# Editing a minibinder against a DUF1330 protein

The target is a DUF1330 domain-containing protein from Actinomycetota.

Target sequence: MATLVVLSTPRVGEEEALQTYVQQVMPLLVGAGGTVVKRVGITDVVAGSPGPGFVFVMDFEKVTTIQDVFRSPAYAALIPVRDRGFERMEILITEDLPSTGG

Starting binder: SAAEQLRRDRALARKPMIRMLGRVVIFPSDDAEEAIRLVREFEEEVLRRAKHPAVIEEVREVYDSLIRRAREQDRKRKAAKAAKAKQ

This is the structural model for those sequences.
């Protein structure tokens, strides 16, 4: 099991680019078998320097599934509109750590 | 000073504006009337506190744009649902 974690800060005034990216990236992620786990807005930053914005969490079968989406030509075509619509985006590919029990 | 007021008002407006981008553009819901109501409430709250004319104008423009976008999304959603119901 692998988990995609995205922290993003949208760029105010670039609503068309924001909408285009979201509408086009979600089919790529869902089509690869991704399931939305959580969508949350950041209210406070206790430590560190993430910008204001959102955390988006999605589960996948394995790490390589997520890697293949982000390495695909279909995703590469979205990078210009992504960078136009978001002033910051951190895209993290993670895998489960072993359970210690309980 | 005017420059100081501008900076303060932009900071005050930034978080609510980003939250409304989430509500309307990034994670839109099926309840357009609730979304529009929230956008107007946040706009009113920001405009009650902001003083600098440039920020007031910017807030009004962005929030009006968000309301128009929410209405268009709702129209498209309802049209798509109606088209499927006739299949």
């Amino acid at each position: 099991m692998a988990t995609l974690v995205v922290l993003s800060t949208p760029r105010v005034g670039e609503e068309e680019a924001l909408q285009t990216y979201v509408q086009q990236v979600m089919p790529l992620l869902v089509g690869a078998g991704g399931t939305v786990v959580k969508r949350v807005g950041i209210t406070d930053v206790v430590a560190g320097s993430p910008g204001p914005g959102f955390v988006f969490v999605m589960d996948f079968e394995k790490v390589t599934t997520i890697q293949d989406v982000f390495r695909s030509p279909a995703y590469a075509a979205l990078i210009p509109v992504r960078d136009r619509g978001f002033e910051r985006m951190e895209i993290l590919i993670t895998e489960d750590l072993p359970s210690t029990g309980g | 000073s005017a420059a100081e007021q501008l900076r303060r008002d932009r900071a005050l407006a930034r978080k609510p504006m980003i939250r409304m981008l989430g509500r309307v553009v990034i994670f839109p819901s099926d309840d357009a009337e609730e979304a529009i109501r929230l956008v107007r409430e946040f706009e009113e709250e920001v405009l009650r506190r902001a003083k600098h004319p440039a920020v007031i104008e910017e807030v009004r423009e962005v929030y009006d744009s968000l309301i128009r976008r929410a209405r268009e999304q709702d129209r498209k959603r309802k049209a798509a649902k109606a088209a499927k119901a006739k299949q």

Nothing here is measured: every structure and outcome is a computed prediction.

1. Problem: What is changing the binder's arginine 14 to tyrosine and glycine 22 to phenylalanine likely to do to binding? Solution: Likely diminish it greatly, so the starting design remains the parent, the best design so far. In the binder's first helix, Arg14 forms a salt bridge with target Glu87, and Gly22 grazes target Phe54. The variant has no reliable placement; lost charge or crowding could be responsible.

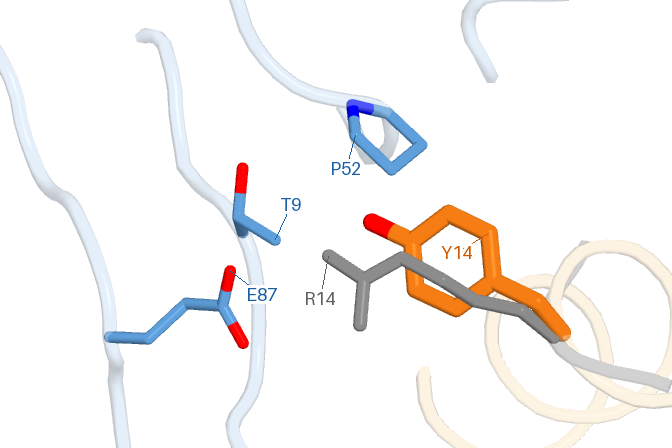
Arginine 14 to tyrosine, overlaid on the parent's pose, with the old side chain gray, the new one orange and target Thr9, Pro52 and Glu87 blue. Only one of the repeated predictions is pictured each time, with dashes for its possible hydrogen bonds; the text follows the consensus of the predictions, so the two can differ.

2. Problem: What is the expected outcome of changing isoleucine 18 to valine? Solution: Binding is likely impaired, and the parent stays. Either side chain rests against target Pro10, Pro52 and Phe54, and binder Lys15 adds packing against target Thr43, so the contacts don't explain the decline. Perhaps the smaller valine fills this hydrophobic patch less snugly.

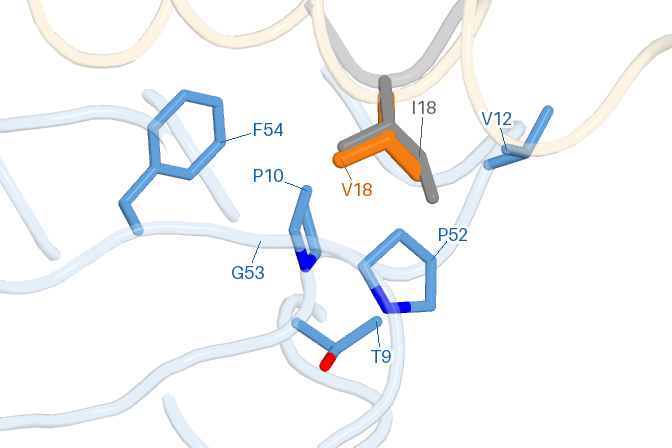
Isoleucine 18 to valine, with target Pro10, Pro52 and Phe54.

3. Problem: Would changing methionine 17 to leucine and leucine 21 to methionine be expected to raise or lower binding? Solution: Lower it, most likely, so neither edit is kept. Position 17 still touches target Val12. Position 21 retains target Pro10, Val12 and Glu15 but loses Leu18, which binder Ile26 picks up. Either new side chain might fit less well, and their effects cannot be separated.

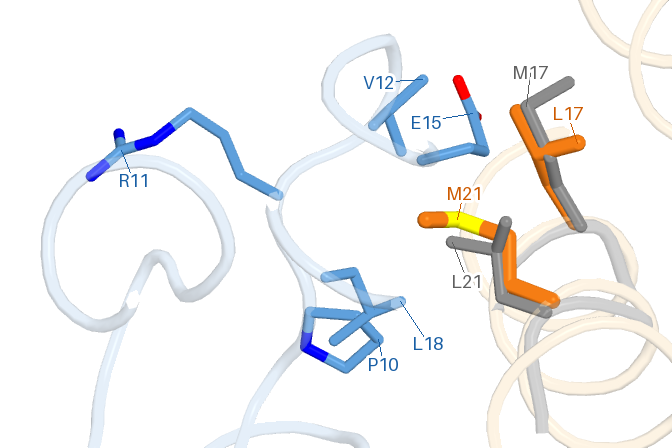
Leucine 21 to methionine and methionine 17 to leucine, with target Pro10, Val12, Glu15 and Leu18.

4. Problem: Is changing leucine 21 to isoleucine likely to hurt the interaction? Solution: No, it probably stays about the same, and the parent is retained. Like methionine, isoleucine keeps target Pro10, Val12 and Glu15 while losing Leu18. That suggests the Leu18 contact is dispensable here, and that its loss alone does not explain step 3.

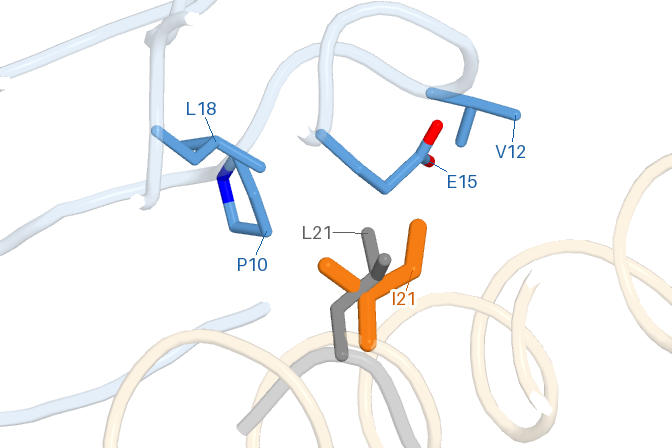
Leucine 21 to isoleucine, with target Pro10, Val12, Glu15 and Leu18.

5. Problem: Does changing glycine 22 to arginine and valine 62 to threonine disrupt association? Solution: Yes, severe disruption is predicted, and both edits are dropped. In the parent, Gly22 only brushes target Phe54, as Val62 in the third helix does target Val12. No dependable complex emerges. As in step 1, a large residue replaces Gly22, hinting at limited room, though neither step isolates that edit.

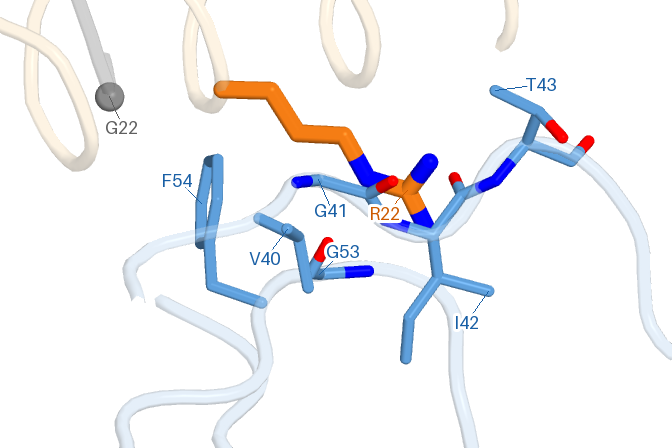
Glycine 22 to arginine, overlaid on the parent's pose, with target Val40, Thr43 and Phe54.

6. Problem: What is changing leucine 21 to arginine and arginine 69 to glutamate likely to do to binding? Solution: Likely diminish it sharply, so the parent stands. Binder Leu21 normally lies against a largely hydrophobic patch, while Arg69, in the third helix, packs against target Glu15, forms a salt bridge with Glu16 and hydrogen-bonds to Gln19. The variant's placement is uncertain, but burying a charge and facing acid with acid are both plausible costs.

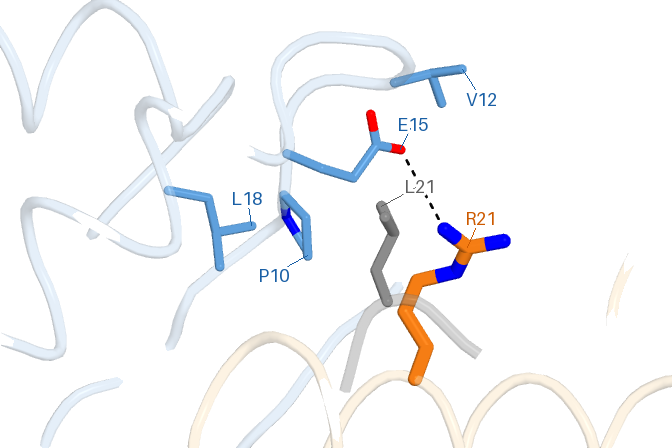
Leucine 21 to arginine, with target Pro10, Val12, Glu15 and Leu18.

7. Problem: How is changing valine 25 to isoleucine expected to compare with the parent? Solution: Binding is likely improved, and this becomes the parent. This first-helix position still meets target Glu15, Leu18 and Gln19, while binder Val62 gains packing against target Glu15. Isoleucine's extra carbon may fill the space along the target's helix more completely.

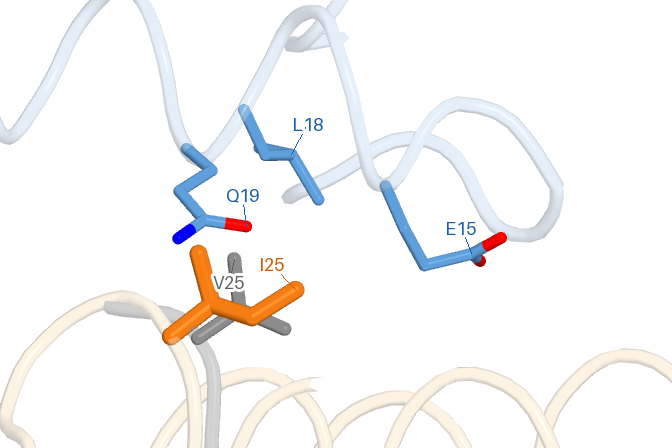
Valine 25 to isoleucine, with target Glu15, Leu18 and Gln19.

8. Problem: Would changing glutamate 61 to arginine and aspartate 64 to glutamate be predicted to raise or lower binding? Solution: Raise it, most likely, and both edits carry forward. Neither third-helix position has a lasting target contact in the parent. Now Arg61 forms a salt bridge with target Glu15, while binder Glu64 remains unengaged. The new charge pair is a plausible explanation, though neither edit is tested alone.

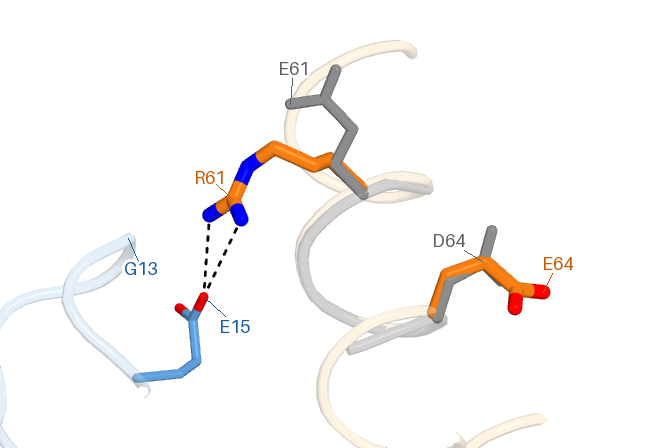
Glutamate 61 to arginine and aspartate 64 to glutamate, with target Gly13 and Glu15.

9. Problem: Is changing phenylalanine 27 to aspartate and serine 65 to histidine likely to hurt the interaction? Solution: Yes, it likely hurts badly, and neither is kept. The parent's Phe27, in a loop, lies against target Arg39, Phe54 and Phe56, while its Ser65 skims target Glu15. The variant cannot be placed reliably. Aspartate seems a poor partner for aromatic rings, but the bulkier histidine may also contribute.

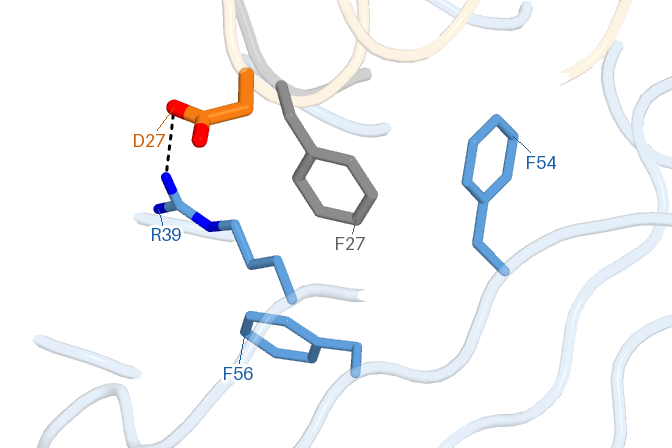
Phenylalanine 27 to aspartate, with target Arg39, Phe54 and Phe56.

10. Problem: Does changing arginine 14 to lysine and arginine 69 to asparagine disrupt association? Solution: Yes, the predicted disruption is large, and the parent stays. Lys14 keeps the salt bridge to target Glu87 but loses the parent's packing against Pro52. Binder Asn69 retains only the hydrogen bond to target Gln19. Binder Arg61 and Val62 also lose target Glu15, although Val62 gains Val12. Lost pairing with the target's glutamates may be costly, but the edits are not separated.

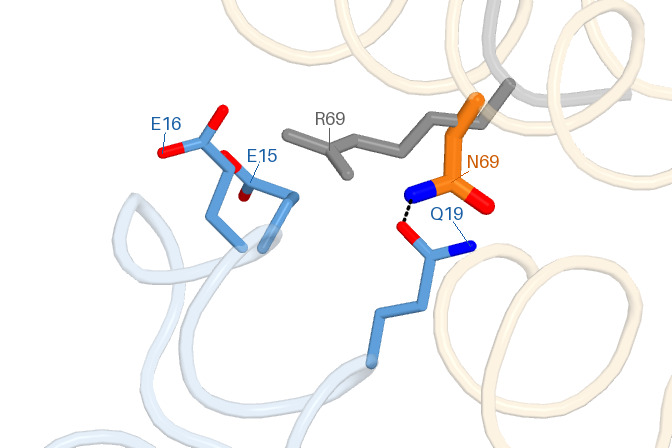
Arginine 69 to asparagine, with target Glu15, Glu16 and Gln19.

11. Problem: What is changing arginine 61 to tyrosine and serine 65 to lysine likely to do to binding? Solution: Likely diminish it greatly, so both are discarded. Tyr61 finds no stable partner, and Lys65 takes over the salt bridge to target Glu15. Meanwhile, binder Val62 loses its packing and Arg69 its bridge to target Glu16. A positive charge one helical turn along apparently cannot compensate.

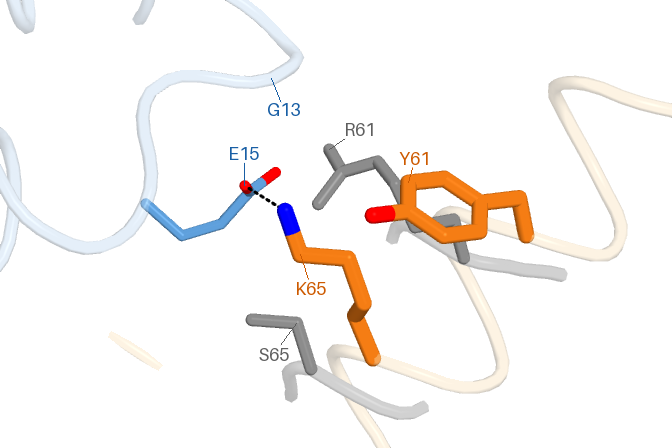
Serine 65 to lysine and arginine 61 to tyrosine, with target Gly13 and Glu15.

12. Problem: What is the expected outcome of changing arginine 69 to phenylalanine? Solution: Binding is likely much impaired, and the parent remains. The ring leans on target Gln19 but gives up arginine's hydrogen bond, Glu16 salt bridge and Glu15 packing. Binder Arg61 and Val62 lose target Glu15 too, and gains elsewhere, including a hydrogen bond from binder Ser65, evidently fall short. This lone edit suggests that the acidic patch favors a long, positive side chain at 69.

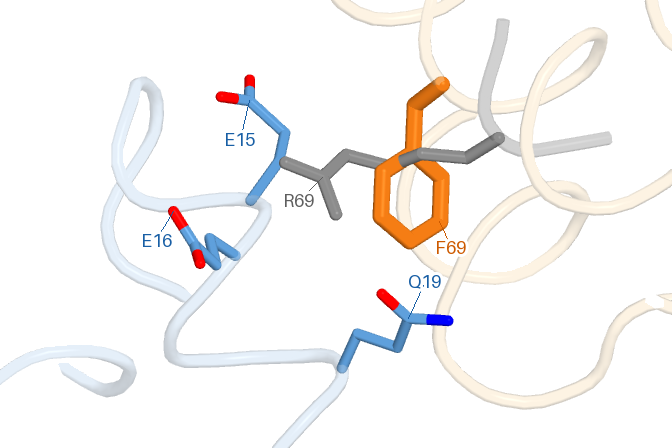
Arginine 69 to phenylalanine, with target Glu15, Glu16 and Gln19.

13. Problem: Would changing isoleucine 25 to valine be expected to raise or lower binding? Solution: Lower it, most likely, so isoleucine stays. Valine keeps target Leu18 and Gln19 but here loses Glu15. Binder Arg61 also loses its salt bridge, and Arg14 its packing against target Pro52. This agrees with step 7: the larger side chain may help seat the whole binder.

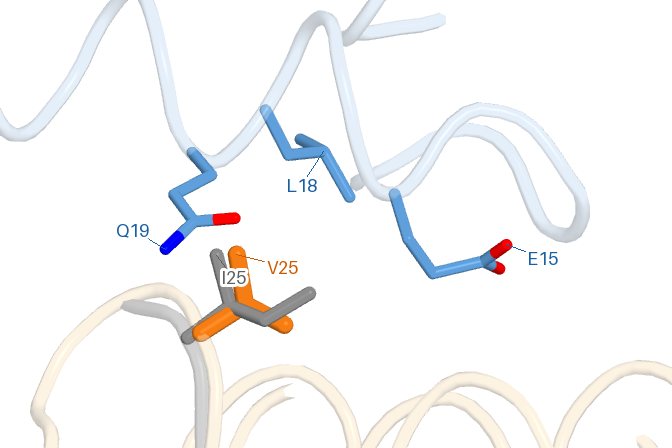
Isoleucine 25 to valine, with target Glu15, Leu18 and Gln19.

14. Problem: Is changing arginine 14 to proline and arginine 61 to leucine likely to hurt the interaction? Solution: Yes, probably severely, and the parent is unchanged. No trustworthy arrangement emerges. Neither replacement can reproduce the arginines' salt bridges to target Glu87 and Glu15, and proline, lacking a backbone hydrogen-bond donor, may also distort the binder's first helix.

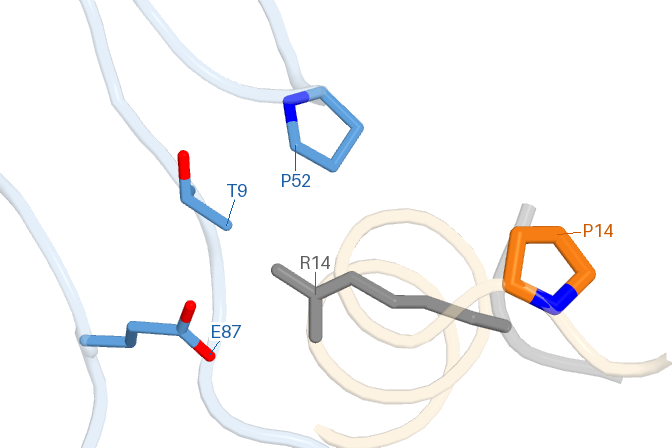
Arginine 14 to proline, overlaid on the parent's pose, with target Thr9, Pro52 and Glu87.

15. Problem: Does changing isoleucine 26 to threonine disrupt association? Solution: Yes, a large loss is predicted, and the edit is dropped. At the end of the binder's first helix, Ile26 nestles against target Pro10, Val22 and Phe54. Threonine makes only glancing contact with target Leu18 and Val22. It is probably too small and polar for this hydrophobic patch.

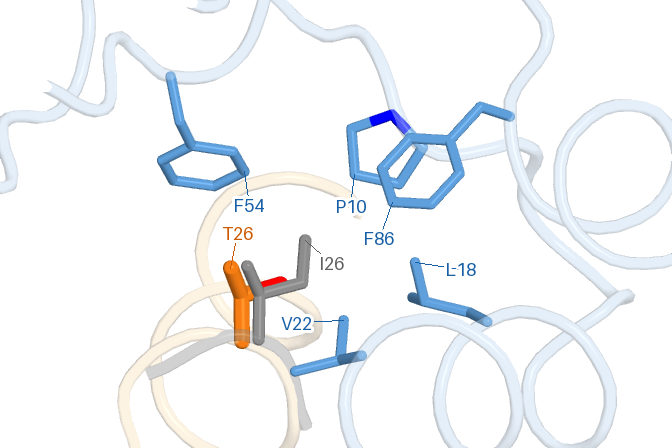
Isoleucine 26 to threonine, with target Pro10, Leu18, Val22 and Phe54.

16. Problem: What is changing valine 62 to leucine and lysine 84 to alanine likely to do to binding? Solution: Likely enhance it, and both edits join the parent. Leu62 packs against target Glu15 as valine does, and position 84 has no persistent target contact either way. Elsewhere, binder Ile26 gains target Phe86 and binder Phe27 gains target Val40. The binder may settle more closely, though neither edit can be credited alone.

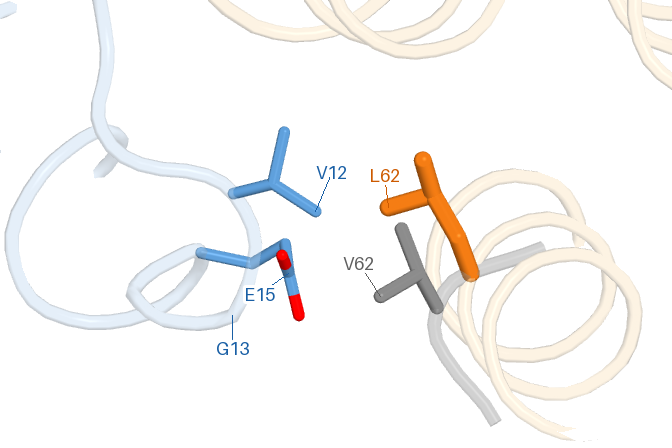
Valine 62 to leucine, with target Val12, Gly13 and Glu15.

17. Problem: How is changing isoleucine 25 to valine and arginine 69 to glutamine expected to compare with the parent? Solution: Binding is likely far weaker, so neither is kept. Val25 retains the same partners, but neutral Gln69 scarcely reaches target Glu15, Glu16 and Gln19. Binder Arg61 loses its salt bridge, and the packing gained in step 16 disappears. Steps 12 and 13 suggest that both edits could contribute.

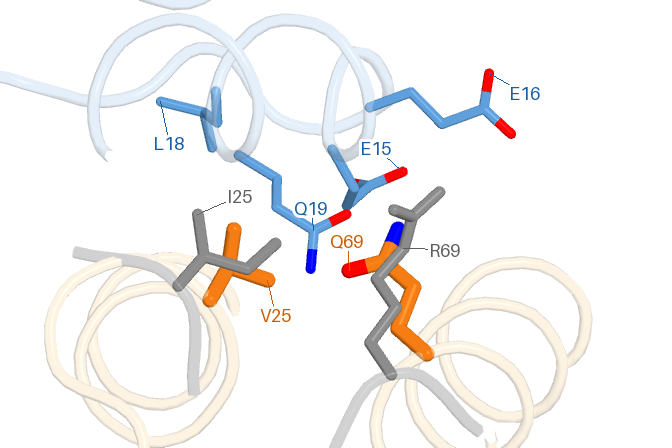
Isoleucine 25 to valine and arginine 69 to glutamine, with target Glu15, Glu16, Leu18 and Gln19.

The best design comes from step 16 and is predicted to bind far better than the start. It carries valine 25 to isoleucine, glutamate 61 to arginine, valine 62 to leucine, aspartate 64 to glutamate and lysine 84 to alanine.

Final binder: SAAEQLRRDRALARKPMIRMLGRVIIFPSDDAEEAIRLVREFEEEVLRRAKHPAVIEEVRRLYESLIRRAREQDRKRKAAKAAAAKQ

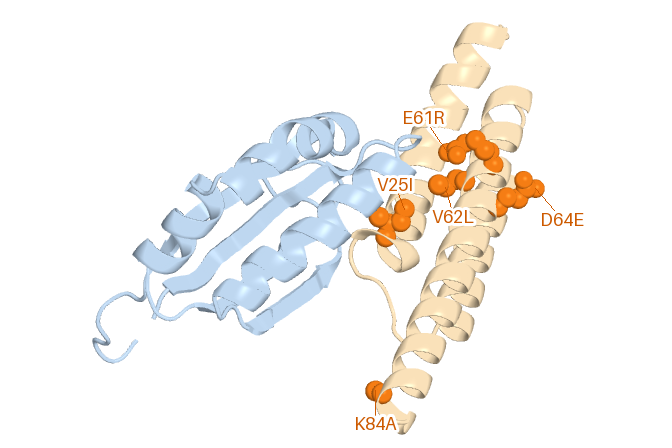
The final complex, with the target pale blue, the binder pale orange and side chains that differ from the start as orange spheres.

The predictions favor a hydrophobic binder face: Ile18 and Ile26 against target Pro10 and Phe54, leucine or isoleucine at 21, and Ile25 along the target's helix. Binder Phe27 extends that face to target Phe56. Around it, the favored design pairs binder Arg14, Arg61 and Arg69 with target Glu87, Glu15 and Glu16, respectively, and sets binder Leu62 against target Glu15. Among the arginines, the evidence is clearest for Arg69.

The predictions argue against shrinking positions 18, 25 or 26, or removing the positive charge at 69. With less certainty, because those edits come in pairs, they also discourage bulk at 22, charge at 21 or 27, and replacing the arginines at 14 or 61.